User: The target is a DUF4240 domain-containing protein from Actinomycetes.

Target sequence: MTARETDWWSLLRELDDPEHVQFPKGYRHAEARARFERLVTRLETDFACRSTVDRSVQDASHHGDVVIPGDRTVSGERIYIRISNFGDLAVYSPENLGCYTDAEKSDVLHDEDRRRVESALTDLGYLNVPEDLLSEPYDGRSALASYLLPRYPPSWFIRFFDYL

Starting minibinder: MKRRILARLFRDFEEDFKDIFDGGGSPEDAFDFLENFAREFLESVDDEDPDFKKELDELLKEIDKERKNNPSKKAAKILALQLKEIIRRFLR

Every structure and binding outcome here comes from computed predictions, not measurements. What does the binder edit R88L do in the first round?

Reply: R88L is predicted to be deleterious. Arg88, on binder helix 4, forms a salt bridge with the target's Asp162, hydrogen-bonds to the Leu97 backbone and lies against Gly98, Cys99 and Phe157. Leucine touches only Gly98, probably lacking the reach and polarity this site needs. The starting design remains the baseline.

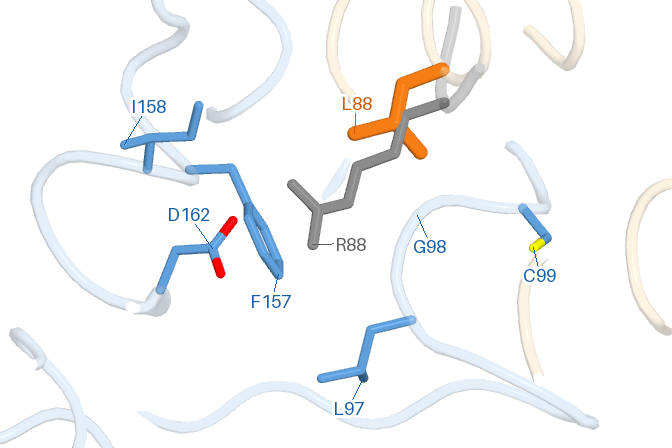
R88L, with the old side chain gray, the new one orange, and target residues including Leu97, Gly98 and Asp162 blue. Throughout, dashed lines are the polar contacts of just the one model drawn; the description keeps to bonds found in a majority of the models.

User: What about F21R with E85Q?

Reply: Predicted binding is stronger, and both edits enter the baseline. On helix 1, Phe21 has no steady partner, whereas arginine pairs with target Asp54 and touches Tyr163. On helix 4, Gln85 keeps glutamate's hydrogen bond to target Ser155, adds bonds to the Pro153 and Ser155 backbones, and meets Pro154 and Ile158. Its amide can donate hydrogen bonds, which may help, but this round isolates neither edit.

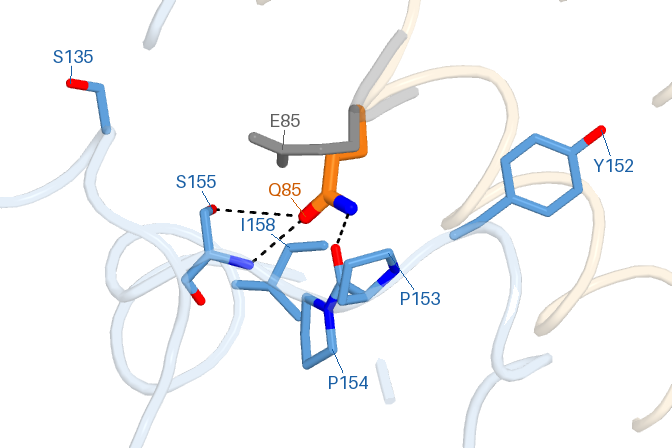
E85Q beside target Pro153, Pro154, Ser155 and Ile158.

User: How does R21E fare?

Reply: It is predicted to be neutral, so Arg21 stays. Glutamate gives up target Asp54 and Tyr163 at no apparent cost, which suggests that Gln85 matters more to the previous gain.

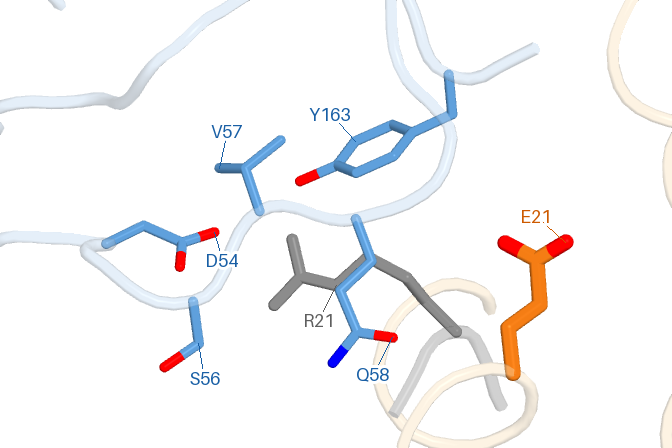
R21E near target Asp54 and Tyr163.

User: And R11K together with E14K?

Reply: The pair is computed to be strongly unfavorable and is dropped. On helix 1, Arg11 forms a salt bridge with target Glu95 and rests against Arg78, while lysine only grazes Tyr80, Glu95 and Asn96. Lys14 hydrogen-bonds to target Asn96, which Glu14 merely brushes. Binder Glu15 and Gln85 also lose hydrogen bonding, and neither edit can be blamed alone.

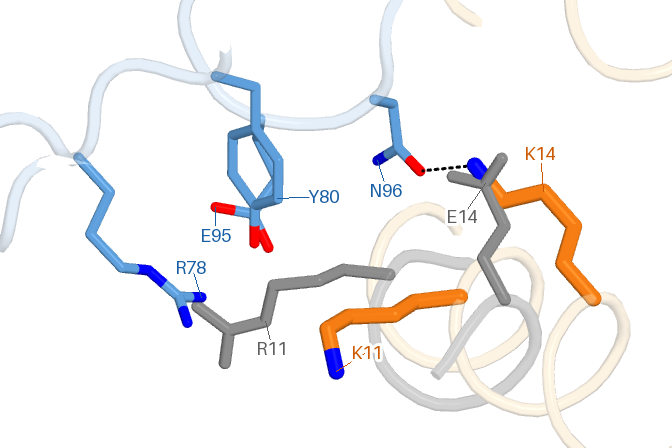
R11K and E14K with target Arg78, Tyr80, Glu95 and Asn96.

User: What happens with R88M?

Reply: Predicted binding is weaker, and the baseline stands. Methionine lies against target Gly98, Phe157 and Ile158 but cannot replace arginine's bonds to Asp162 and the Leu97 backbone. As with leucine, nonpolar contact seems insufficient here.

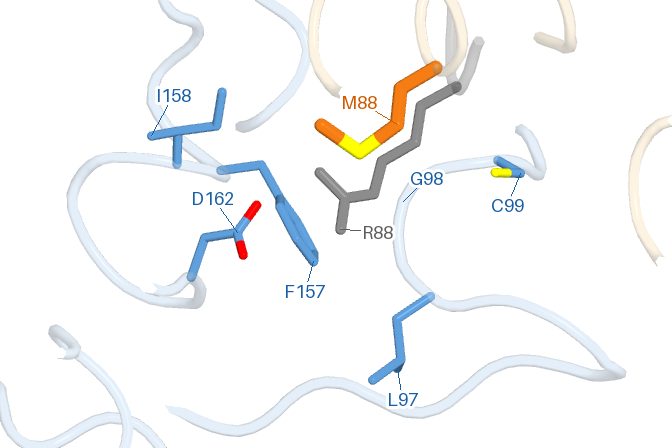
R88M among target Gly98, Phe157, Ile158 and Asp162.

User: What does R92M do?

Reply: Predicted binding is essentially unchanged, so Arg92 remains. This terminal arginine pairs with target Asp132, bonds to the Tyr100 backbone and touches Cys99, Thr101 and Ser135. Methionine instead settles against Gly98, Tyr100 and Glu131, which may compensate.

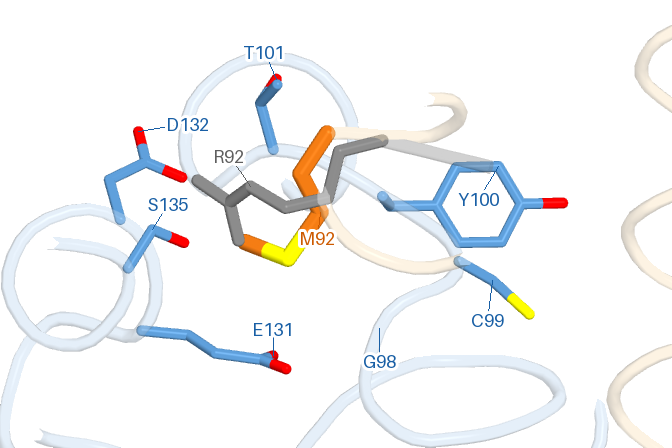
R92M with target Gly98, Tyr100, Glu131 and Asp132.

User: How does R88L fare on the current baseline?

Reply: It is again computed to be unfavorable and is not kept. Leucine now touches only target Cys99, losing the bonds to Leu97 and Asp162. The repeat supports the inference that arginine's polar tip matters.

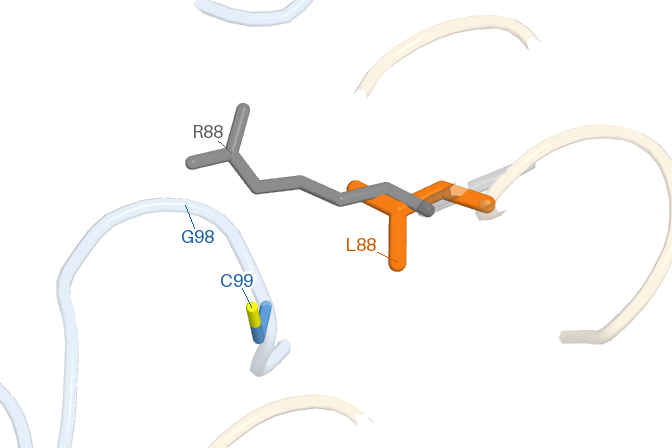
R88L near target Gly98 and Cys99, with the old binder laid onto the new pose.

User: What about L81M?

Reply: This edit is predicted to be neutral, leaving Leu81 in place. From helix 4, leucine nestles among target Leu148, Ile158, Asp162 and Tyr163. Methionine retains all but Asp162, plausibly because it is similarly sized and nonpolar.

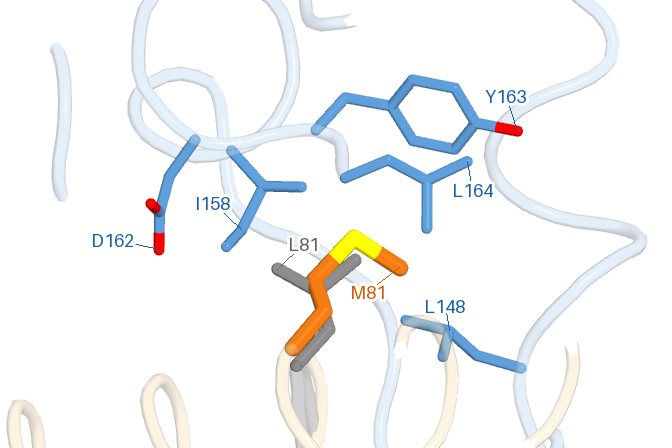
L81M among target Leu148, Ile158, Asp162 and Tyr163.

User: And E15Q?

Reply: Predicted binding is about the same, and Glu15 stays. This helix 1 glutamate hydrogen-bonds to target Tyr80, whereas glutamine finds no lasting partner. That bond appears dispensable.

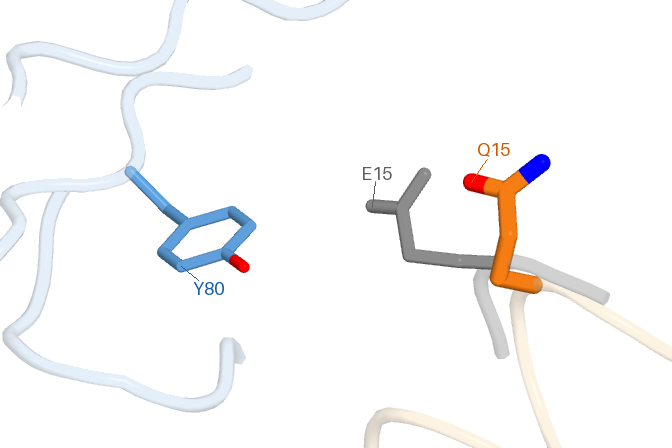
E15Q beside target Tyr80.

User: What comes of I86W with R92N?

Reply: Predicted binding is much weaker, so neither is kept. On helix 4, Trp86 touches target Tyr152, as isoleucine does. Asn92 bonds to the target's Gly98 and Thr101 backbones but loses the Asp132 salt bridge, and helix 1 sheds some contacts. Methionine loses that same bridge harmlessly, so tryptophan's bulk or asparagine's shortness may be responsible. This round cannot separate them.

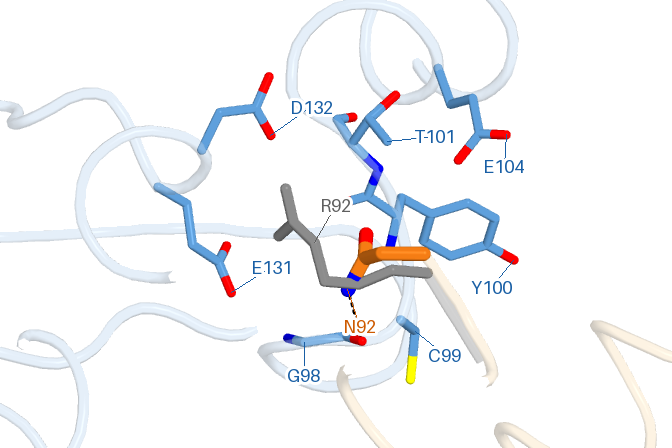
R92N with target Gly98, Thr101 and Asp132.

User: How about L81Y?

Reply: L81Y is predicted to be strongly deleterious, and the baseline holds. Tyrosine keeps target Tyr163 and bonds to the Leu164 backbone, but abandons Leu148, Ile158 and Asp162. Binder Gln85 also loses its bond to the target's Ser155 backbone. The rigid ring probably fits poorly where leucine and methionine sit comfortably.

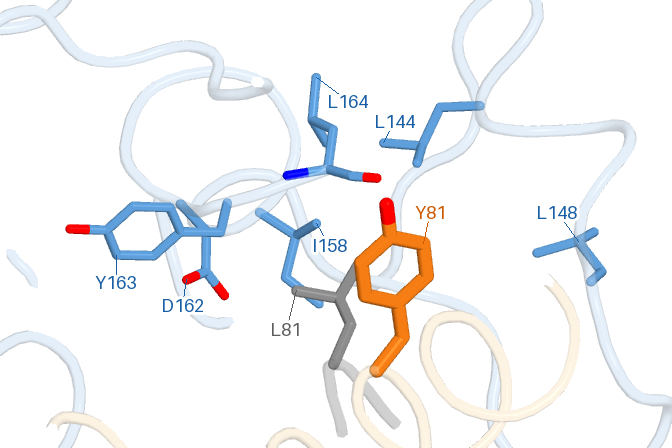
L81Y among target Leu148, Ile158, Tyr163 and Leu164.

User: What do L81Q and R88Q do together?

Reply: They are computed to be unfavorable and are set aside. Gln81 keeps target Ile158 and hydrogen-bonds to Asp162, but loses Leu148 and Tyr163. Gln88 preserves the bond to the target's Leu97 backbone without the Asp162 salt bridge or the Cys99 and Phe157 contacts. Lost nonpolar contact, lost charge or both could explain this.

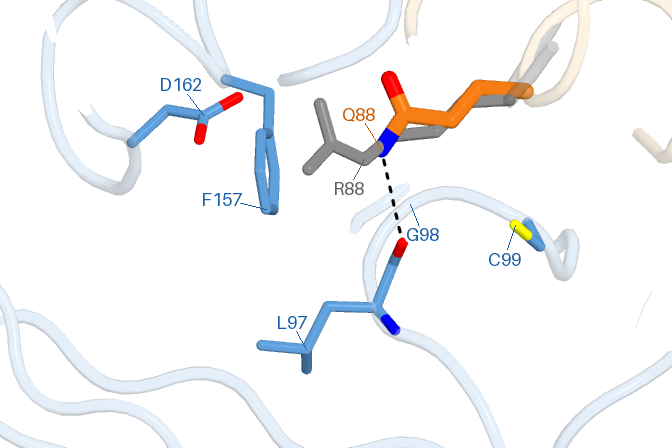
R88Q near target Leu97, Gly98 and Asp162.

User: What is the effect of R3K?

Reply: It is predicted to be beneficial, and Lys3 joins the baseline. Both side chains, at the start of helix 1, bond to the target's Cys99 backbone and lean on Tyr100. Lysine adds a salt bridge to Glu104, a likely source of the gain.

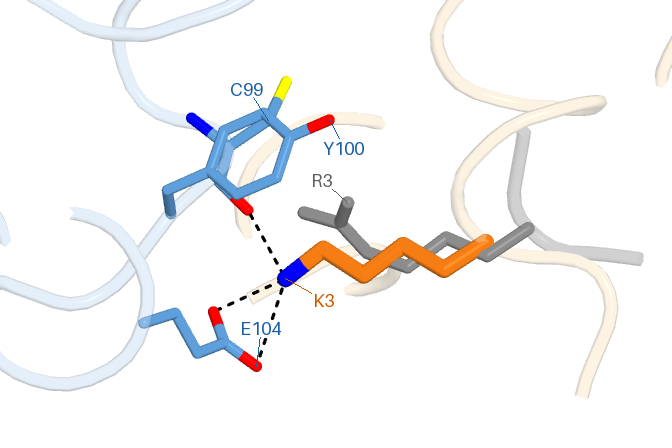
R3K with target Cys99, Tyr100 and Glu104.

User: And Q82I?

Reply: Q82I is computed to be favorable and is carried forward. On binder helix 4, Gln82 touches target Leu149 and Tyr152. Isoleucine keeps these and reaches Leu148 too. A branched hydrocarbon probably suits this nonpolar patch better than an amide does.

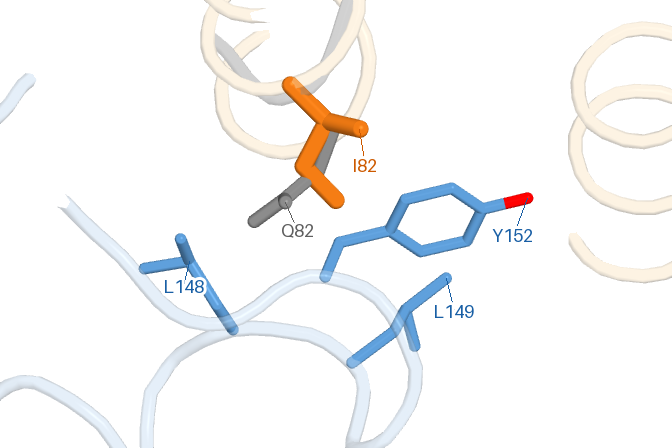
Q82I against target Leu148, Leu149 and Tyr152.

User: How does R11Y fare alongside K74E?

Reply: The combination is predicted to be neutral, so the baseline is unchanged. Tyr11 trades the salt bridge to target Glu95 for contact with Tyr80 and Asn96, while binder Arg4 takes up Glu95, perhaps compensating. On helix 4, Glu74 loses lysine's contact with target Leu164 and only skims Tyr147.

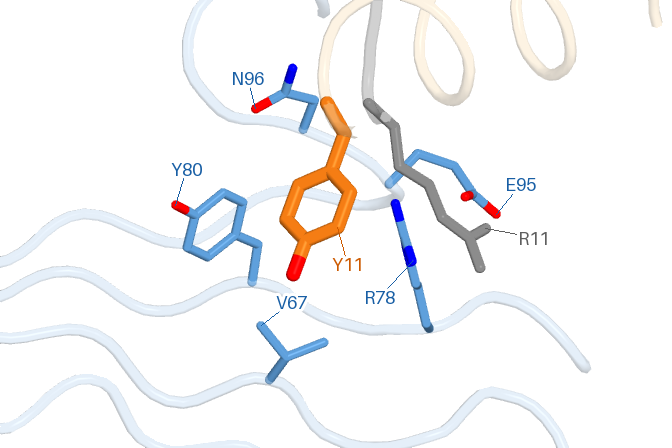
R11Y near target Arg78, Tyr80, Glu95 and Asn96.

User: What about K74V?

Reply: Predicted binding holds level, and Lys74 stays. Valine loses target Leu164 and finds no stable replacement, while salt bridges shift along helix 1. Lysine's contact seems to contribute little.

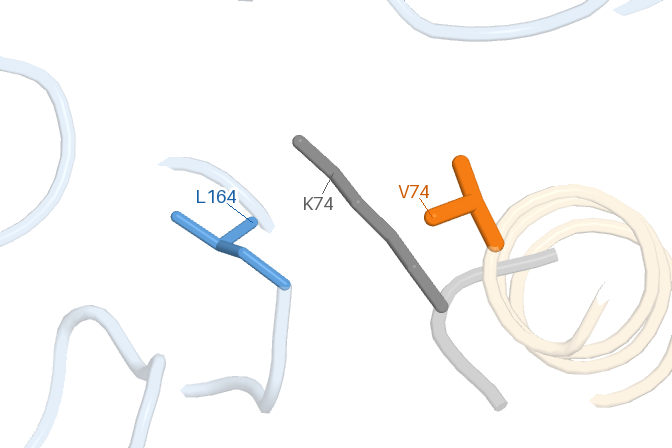
K74V near target Leu164.

User: What does R11Y do alone?

Reply: It is computed to be neutral and is not adopted. Tyrosine spreads over target Val67, Arg78, Tyr80 and Asn96, and binder Arg4 again takes over the Glu95 salt bridge. Position 11 apparently needs no charge, so losing that bridge there may not by itself explain the result for R11K with E14K.

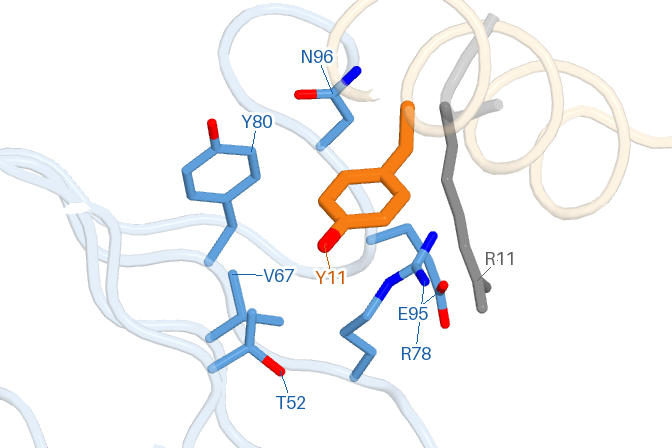
R11Y among target Val67, Arg78, Tyr80 and Asn96.

User: And R4K?

Reply: R4K is predicted to be neutral, so Arg4 remains. Either residue forms a salt bridge from helix 1 to target Glu77, suggesting that the two are interchangeable here.

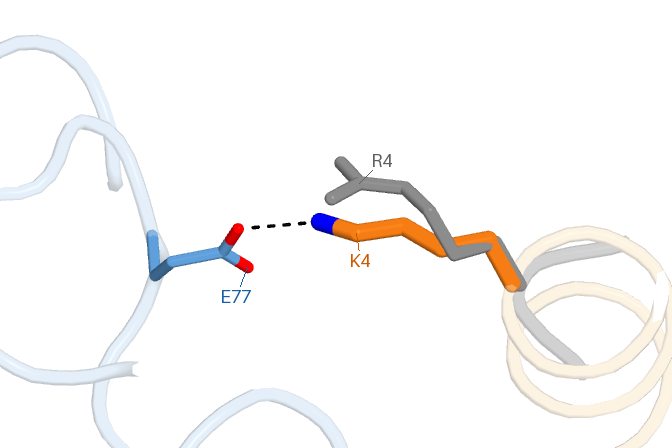
R4K beside target Glu77.

User: Which design is best overall, and what does this target want from a binder?

Reply: The best carries R3K, F21R, Q82I and E85Q. Its predicted binding is much stronger than the starting design's, and its interface is modelled with confidence.

Final sequence: MKKRILARLFRDFEEDFKDIRDGGGSPEDAFDFLENFAREFLESVDDEDPDFKKELDELLKEIDKERKNNPSKKAAKILALILKQIIRRFLR

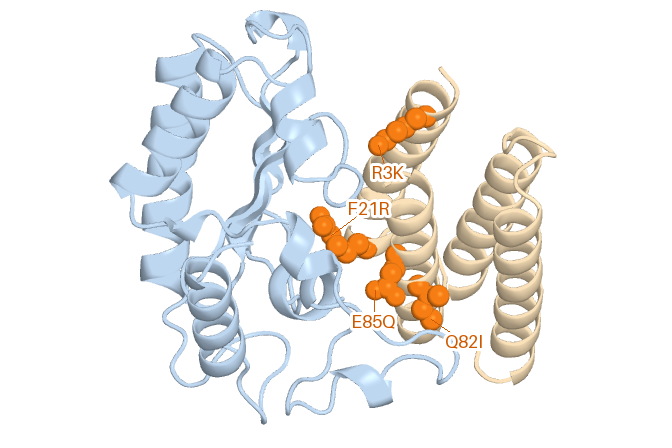
The final complex, with the target pale blue, the binder pale orange and side chains that differ from the start as orange spheres.

The predictions favor a binder whose helix 4 combines nonpolar fit with well-placed polar groups. They prefer arginine at 88, spanning the target's Leu97 backbone and Asp162, and leucine or methionine at 81, against target Ile158 and Tyr163. Isoleucine at 82 suits the target's Leu148, Leu149 and Tyr152. Glutamine at 85 likely helps by bonding to target Pro153 and Ser155, although that edit never appears alone.

On helix 1, they favor lysine at 3, within reach of target Glu104. Binder positions 4, 11, 15, 21, 74 and 92 each tolerate a substitution, so a modelled contact is not necessarily an important one.

The predictions argue against leucine or methionine at 88 and tyrosine at 81. They also disfavor the pairs R11K with E14K, I86W with R92N, and L81Q with R88Q, where the share of each edit remains unresolved.